# Exploring a minibinder for PTS fructose transporter subunit IIA

The target is the bacterial PTS fructose transporter subunit IIA: MKIADVLHPAAIADELEAENKSDAIAELTDALMRVEKGLDRDEVIQALQERERLGSTGIGQGVAIPHGKLKHISHMLMSFGRSRRGIDFDSMDHQPAHLFFLLLAPENAAGEHLKTLARICKLMKNAEVRQRLLDATGSEAIFSIICEEENMLP

The starting minibinder is: SESEEEIRERIRRIKALLRRMYENHGMSPQFLFIIYVMYIEDDEDDEDGREIEEEIIEFLEELEEEELQ

All structures and outcomes here come from comparing computed models of the interface, and none is measured.

## 1. p.Gly26Asp

The binder's Gly26 sits in a loop and grazes target Leu54. What does the swap p.Gly26Asp do?

The mutant ranks level with the starting design, our first reference (the best design so far). Aspartate also only skims Leu54, apparently finding no partner for its charge, so Gly26 stays.

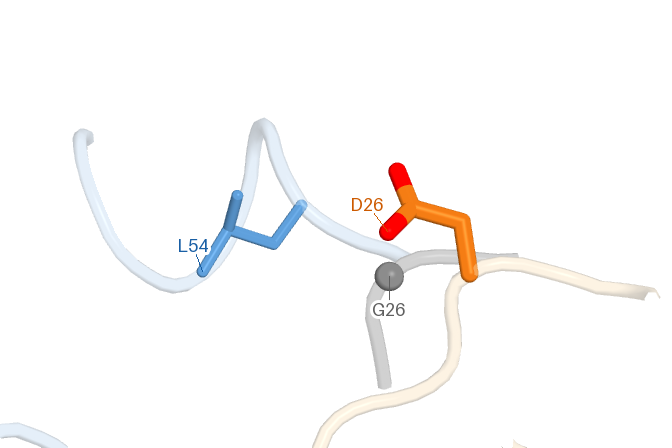
The p.Gly26Asp swap, with the old residue gray, the new one orange and target Leu54 blue. Throughout, dashed lines are the polar contacts of just the one model drawn; the text counts only contacts that most of the models share.

## 2. p.Val37Leu

In binder helix 2, Val37 rests against target Ala118, Cys121 and Lys122 and makes a backbone hydrogen bond to Lys125. How does p.Val37Leu fare?

Predicted binding is about the same, and the reference stands. Leucine keeps all but the Lys122 contact, while binder Glu41 gains a salt bridge to target Lys125. These changes may offset each other.

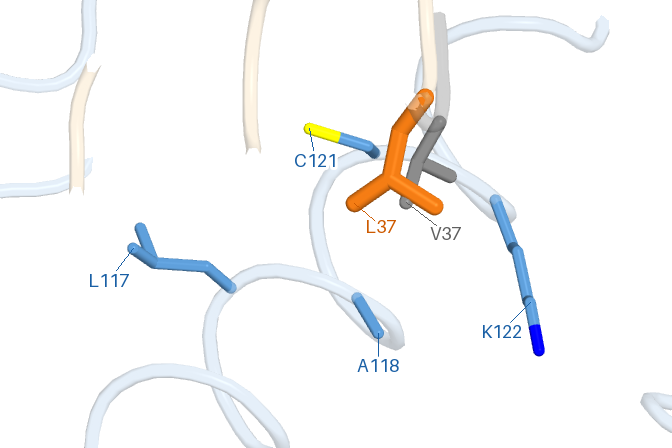
Binder p.Val37Leu beside target Leu117, Ala118, Cys121 and Lys122.

## 3. p.Phe33Met

Phe33, also in binder helix 2, lies against target Leu114 and Ala118. What follows when p.Phe33Met exchanges its ring for a flexible chain?

The swap is predicted to strengthen binding greatly, and this mutant becomes the reference. Methionine touches the same residues, and binder Leu60 now reaches target Leu114. A pliable nonpolar chain probably fits this target helix better than a rigid ring, letting neighbors settle closer.

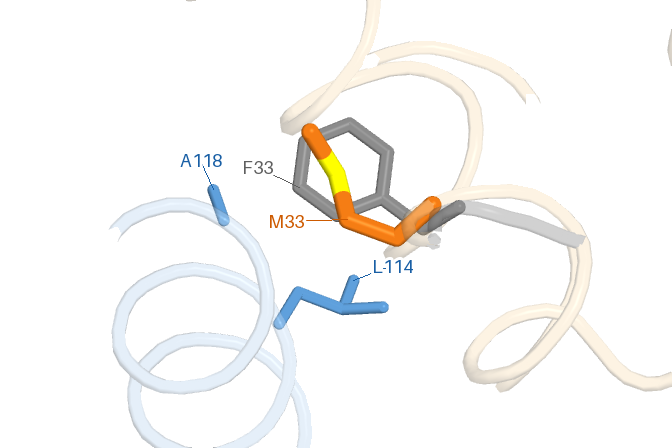
Binder p.Phe33Met with target Leu114 and Ala118.

## 4. p.Glu61Pro and p.Glu64Trp

In binder helix 3, Glu61 touches target Gly111 and hydrogen-bonds to its backbone, while Glu64 forms a salt bridge with target Lys69. What comes of p.Glu61Pro with p.Glu64Trp?

The modelled interface deteriorates sharply, and neither swap is kept. Pro61 contacts target Leu114 in place of Gly111, and Trp64 finds no lasting partner. Proline may distort the helix, and the lost polar contacts may matter too.

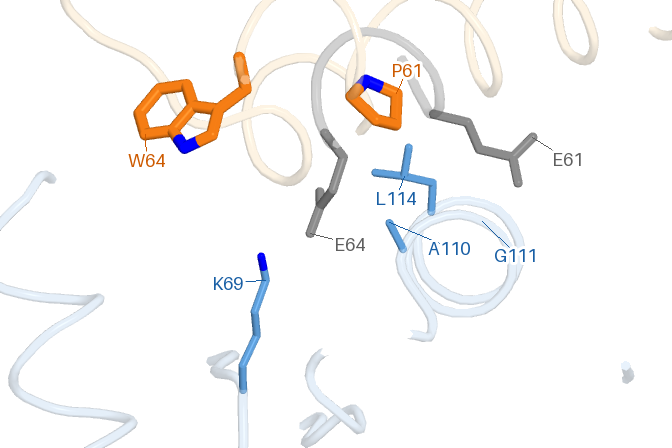
Binder p.Glu61Pro and p.Glu64Trp with target Lys69, Ala110, Gly111 and Leu114.

## 5. p.Glu41Tyr

The binder's loop residue Glu41 forms salt bridges with target Lys122 and Lys125. What happens when p.Glu41Tyr removes its charge?

The swap is computed to be neutral and is set aside. Tyr41 makes a backbone hydrogen bond to Lys125 instead. The salt bridges may be worth little, as is common where water competes for charged groups.

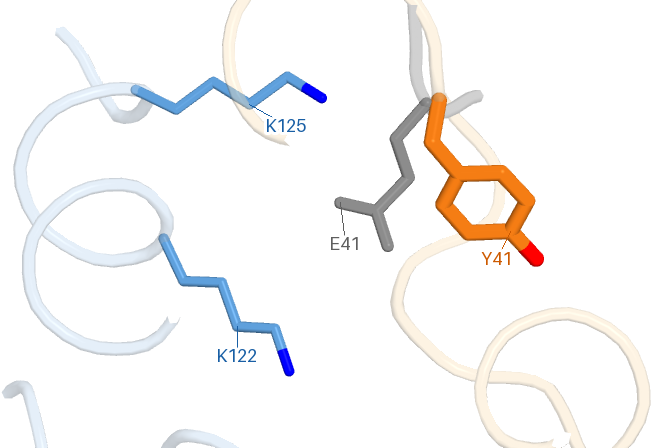
Binder p.Glu41Tyr near target Lys122 and Lys125.

## 6. p.Asp45Gln

Asp45, in the same binder loop, leans on target Pro154. Does p.Asp45Gln make a difference?

There is no clear predicted gain or loss, so Asp45 remains. Glutamine keeps the Pro154 contact and hydrogen-bonds to target Lys122, a bond that perhaps only replaces one with water.

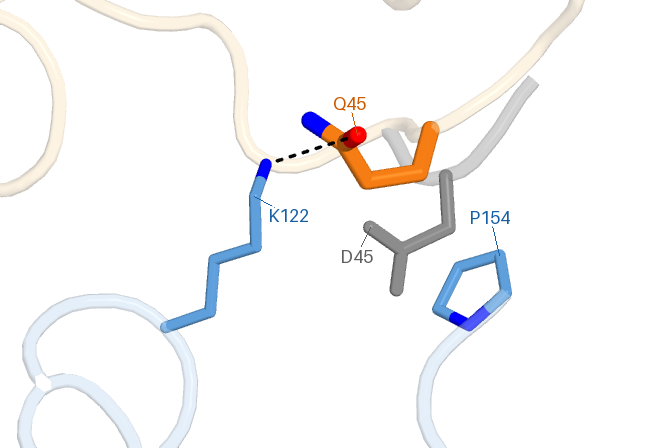
Binder p.Asp45Gln with target Lys122 and Pro154.

## 7. p.Val37Asp and p.Met38Gln

Binder Val37 sits against target Ala118, Cys121 and Lys122, and its helix 2 neighbor Met38 meets target Ile59, Cys121 and Lys125. How do p.Val37Asp and p.Met38Gln fare together?

This mutant ranks far lower and is dropped. The binder can no longer be placed with confidence, so its new contacts are unknown. Burying polar groups against a largely nonpolar patch is probably costly, though neither swap can be singled out.

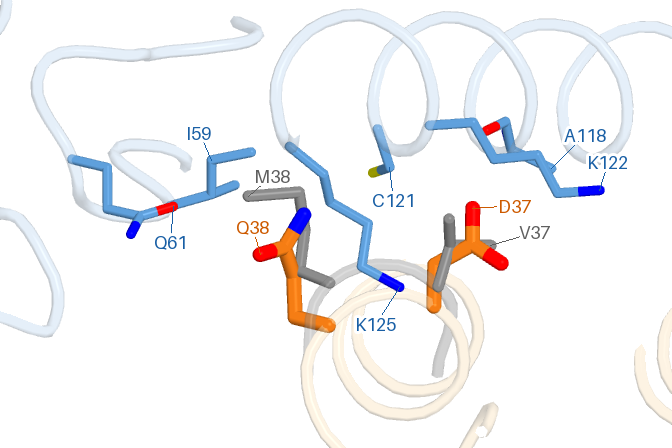
Binder p.Val37Asp and p.Met38Gln with target Ile59, Gln61, Ala118, Cys121, Lys122 and Lys125.

## 8. p.Ile35Tyr and p.Glu64Ala

Ile35 in binder helix 2 touches target Met92, and Glu64 in helix 3 pairs with target Lys69. What do p.Ile35Tyr and p.Glu64Ala bring?

Modelled binding hardly moves, leaving the reference in place. Tyr35 still meets Met92, Ala64 only brushes target Ala110, and binder Glu61 loses its hydrogen bond to target Gly111. Unless tyrosine compensates, that bond and the Lys69 bridge seem dispensable, suggesting that mutant 4 suffers from the residues it introduces.

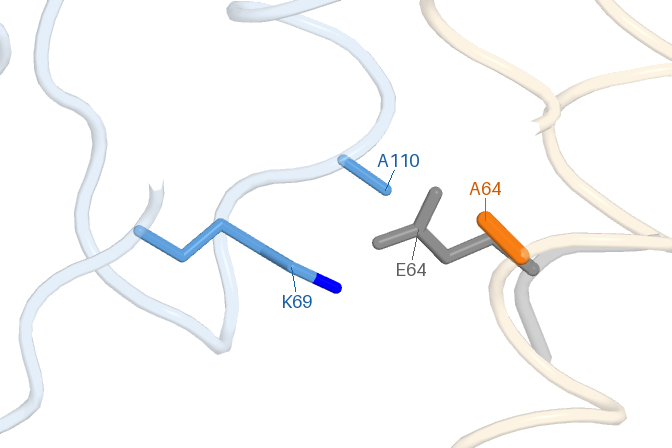
Binder p.Glu64Ala with target Lys69 and Ala110.

## 9. p.Phe31Leu and p.Asp43Glu

Phe31 in binder helix 2 lightly contacts target Arg51, Ser56, Ile59, His67 and Met92, while the binder's loop residue Asp43 forms a salt bridge with target Lys125. Where do p.Phe31Leu and p.Asp43Glu lead?

The mutant ranks alongside the reference and is not adopted. Leu31 settles against Met92, binder Tyr39 loses its own Met92 contact, and Glu43 merely grazes Lys125. Neither original side chain appears essential.

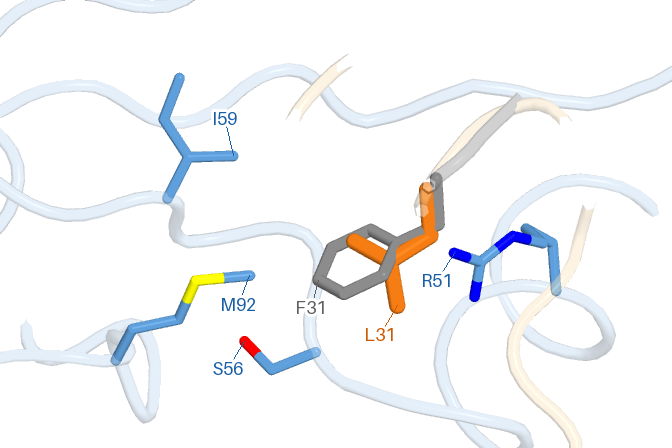
Binder p.Phe31Leu among target Arg51, Ser56, Ile59 and Met92.

## 10. p.Arg50Leu

Arg50 in binder helix 3 just reaches target Pro154. What is the effect of p.Arg50Leu?

Predicted binding holds steady, and Arg50 stays. Leucine has no consistent target contact, and binder Asp45 parts from Pro154, suggesting that this edge contributes little.

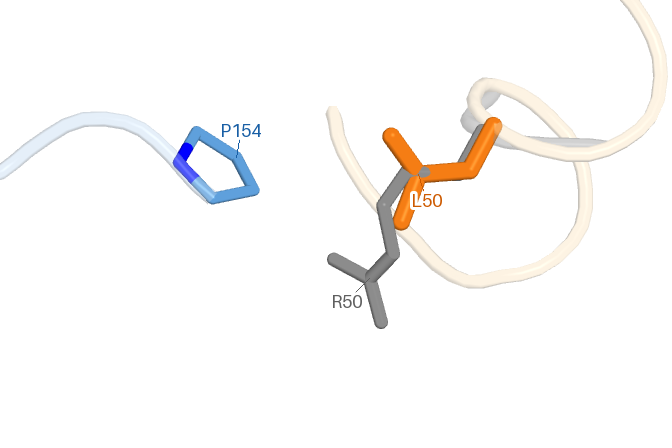
Binder p.Arg50Leu with target Pro154.

## 11. p.Gln30Val and p.Asp45Asn

Gln30 in binder helix 2 nestles against target His67, His113 and Leu117, and the binder's loop residue Asp45 touches target Pro154. What if p.Gln30Val accompanies p.Asp45Asn?

The result is a large predicted loss, and both are discarded. Asn45 retains Pro154, but Val30 misses His113 and binder Leu60 leaves target Leu114. New contacts, from binder Met33 to target Leu117 and binder Glu64 to His113, do not make up for it. Short, branched valine is the likelier cause, though it is not tested alone.

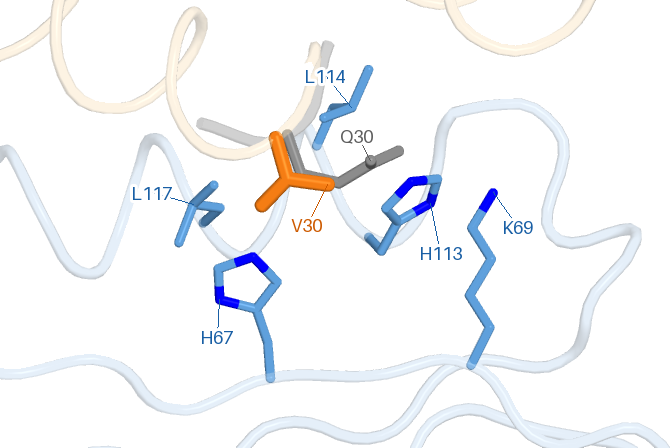
Binder p.Gln30Val with target His67, Lys69, His113, Leu114 and Leu117.

## 12. p.Asp43Ser and p.Glu61Lys

The binder's loop residue Asp43 pairs with target Lys125, and its Glu61, in helix 3, hydrogen-bonds to the backbone of target Gly111. What comes of p.Asp43Ser with p.Glu61Lys?

The modelled interface improves, making this mutant the reference. Ser43 has no stable target contact, and Lys61 touches Gly111 without the hydrogen bond. Binder Glu41 gains a backbone hydrogen bond to Lys125, and binder Asp46 replaces Asp45 against target Pro154. These contacts do not clearly explain the gain, which belongs to the pair.

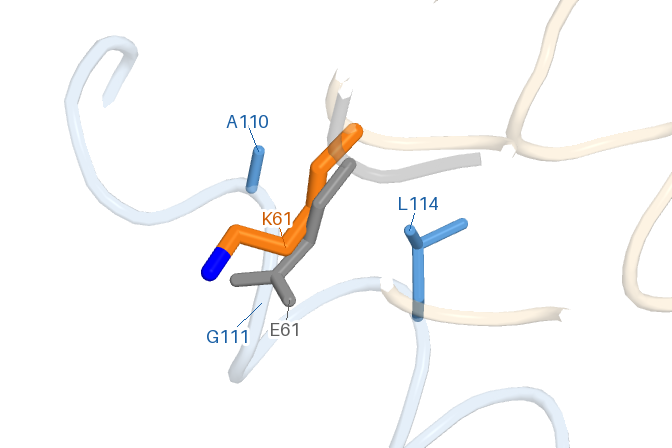
Binder p.Glu61Lys near target Ala110, Gly111 and Leu114.

## 13. p.Ser28Thr

Ser28, in a binder loop, skims target Arg51. Does the extra methyl group of p.Ser28Thr matter?

The computed effect is negligible, so serine is retained. Threonine makes only glancing contact with target Arg51 and Leu54, probably burying too little surface to count.

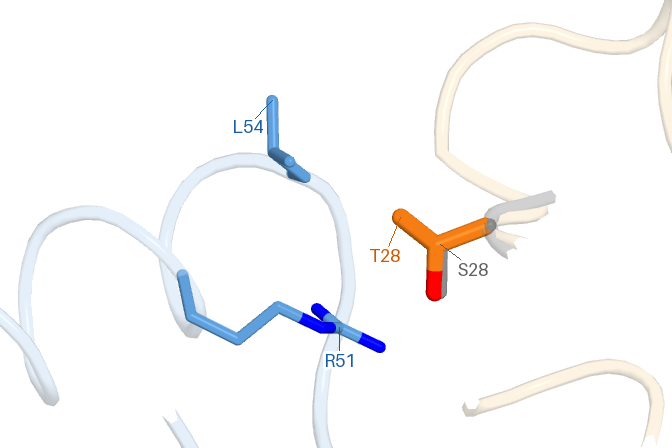
Binder p.Ser28Thr beside target Arg51 and Leu54.

## 14. p.Tyr39Trp and p.Glu53Asp

Tyr39 in binder helix 2 hydrogen-bonds to the backbone of target Ile59 and touches Met92, while Glu53 in binder helix 3 forms a salt bridge with target Lys122. How do p.Tyr39Trp and p.Glu53Asp compare?

Together they are predicted to weaken binding greatly, and the reference stands. Asp53 keeps the bridge and Trp39 still meets Met92, but the Ile59 bond disappears. Despite new contacts at the edges, binder Ile34 and Ile57 lose target Leu117 and Leu114, respectively. Tyrosine's hydroxyl may help position the binder, or the shorter aspartate may pull it out of place.

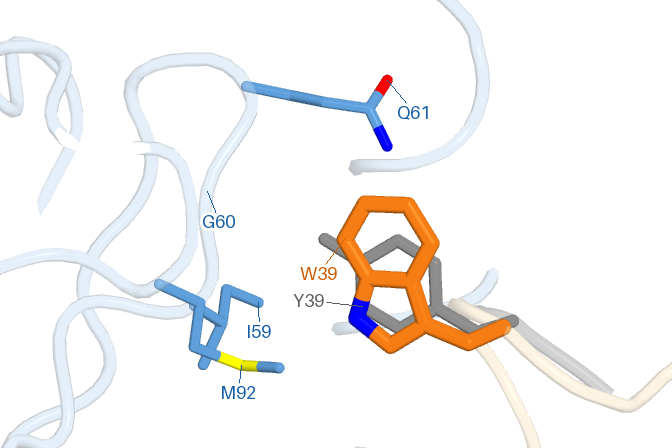
Binder p.Tyr39Trp with target Ile59, Gly60, Gln61 and Met92.

## 15. p.Gln30Glu and p.Asp45Gln

Binder Gln30 still contacts target His67, His113 and Leu117, whereas binder Asp45 now lacks a regular partner. What do p.Gln30Glu and p.Asp45Gln do?

The pair is computed to be unfavorable and is not kept. Glu30 holds those contacts and adds a salt bridge to target Lys69, while Gln45 replaces binder Asp46 at target Pro154. Binder Leu60 loses target Leu114. Since p.Asp45Gln is neutral on an earlier reference, suspicion falls on the charge at position 30.

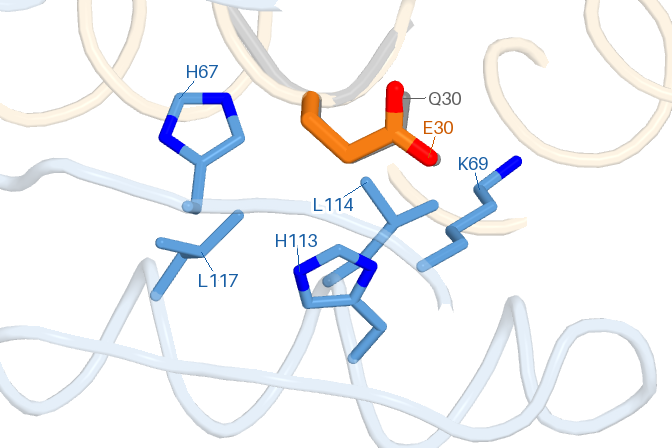
Binder p.Gln30Glu among target His67, Lys69, His113, Leu114 and Leu117.

## 16. p.Gln30Glu and p.Asp42Pro

The binder's loop residue Asp42 makes no persistent target contact. What happens when p.Asp42Pro joins p.Gln30Glu, again replacing the glutamine beside target His67, His113 and Leu117?

This mutant also ranks lower and is dropped. Pro42 brushes target Lys125, and binder Asp45 takes over from Asp46 at target Pro154. Once more Glu30 bridges to target Lys69 while binder Leu60 leaves target Leu114. The repetition suggests that partly burying this charge costs more than the bridge returns.

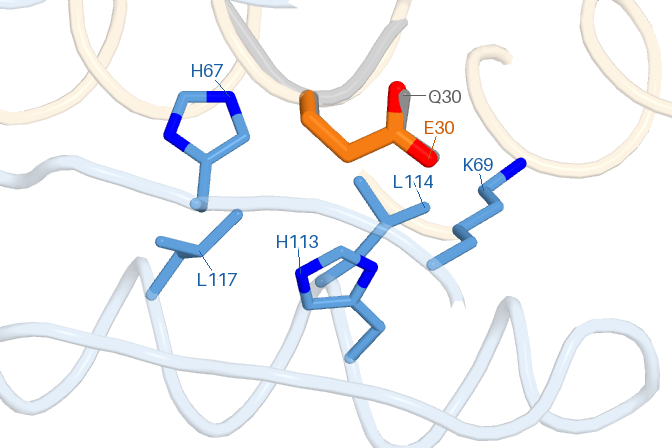
Binder p.Gln30Glu in this mutant, with target His67, Lys69, His113, Leu114 and Leu117.

## What this target wants from a binder

The best design is mutant 12, which carries p.Phe33Met, p.Asp43Ser and p.Glu61Lys and ranks far higher than the start: SESEEEIRERIRRIKALLRRMYENHGMSPQFLMIIYVMYIEDSEDDEDGREIEEEIIEFLKELEEEELQ

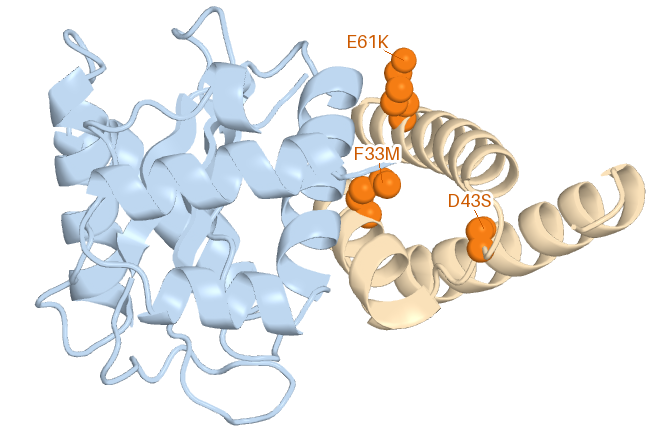
The final complex, with the target pale blue, the binder pale orange and the changed side chains as orange spheres.

The predictions favor a nonpolar face on binder helix 2. Flexible Met33 is preferred over phenylalanine against target Leu114 and Ala118, while binder Ile34, Val37 and Met38 cover the patch around target Ile59 and Cys121. Neutral Gln30 and hydrogen-bonding Tyr39 appear to suit the ends of this face. From binder helix 3, Ile57 and Leu60 add nonpolar contact with target Leu114, and binder Glu53 pairs with target Lys122. The binder's Ser43 and Lys61 are favored as a pair, whereas single loop swaps change little.

Judging from paired swaps, the predictions argue against polar residues at binder positions 37 and 38, valine or glutamate at 30, Pro61 with Trp64, and Trp39 with Asp53. They favor preserving close nonpolar packing over adding salt bridges.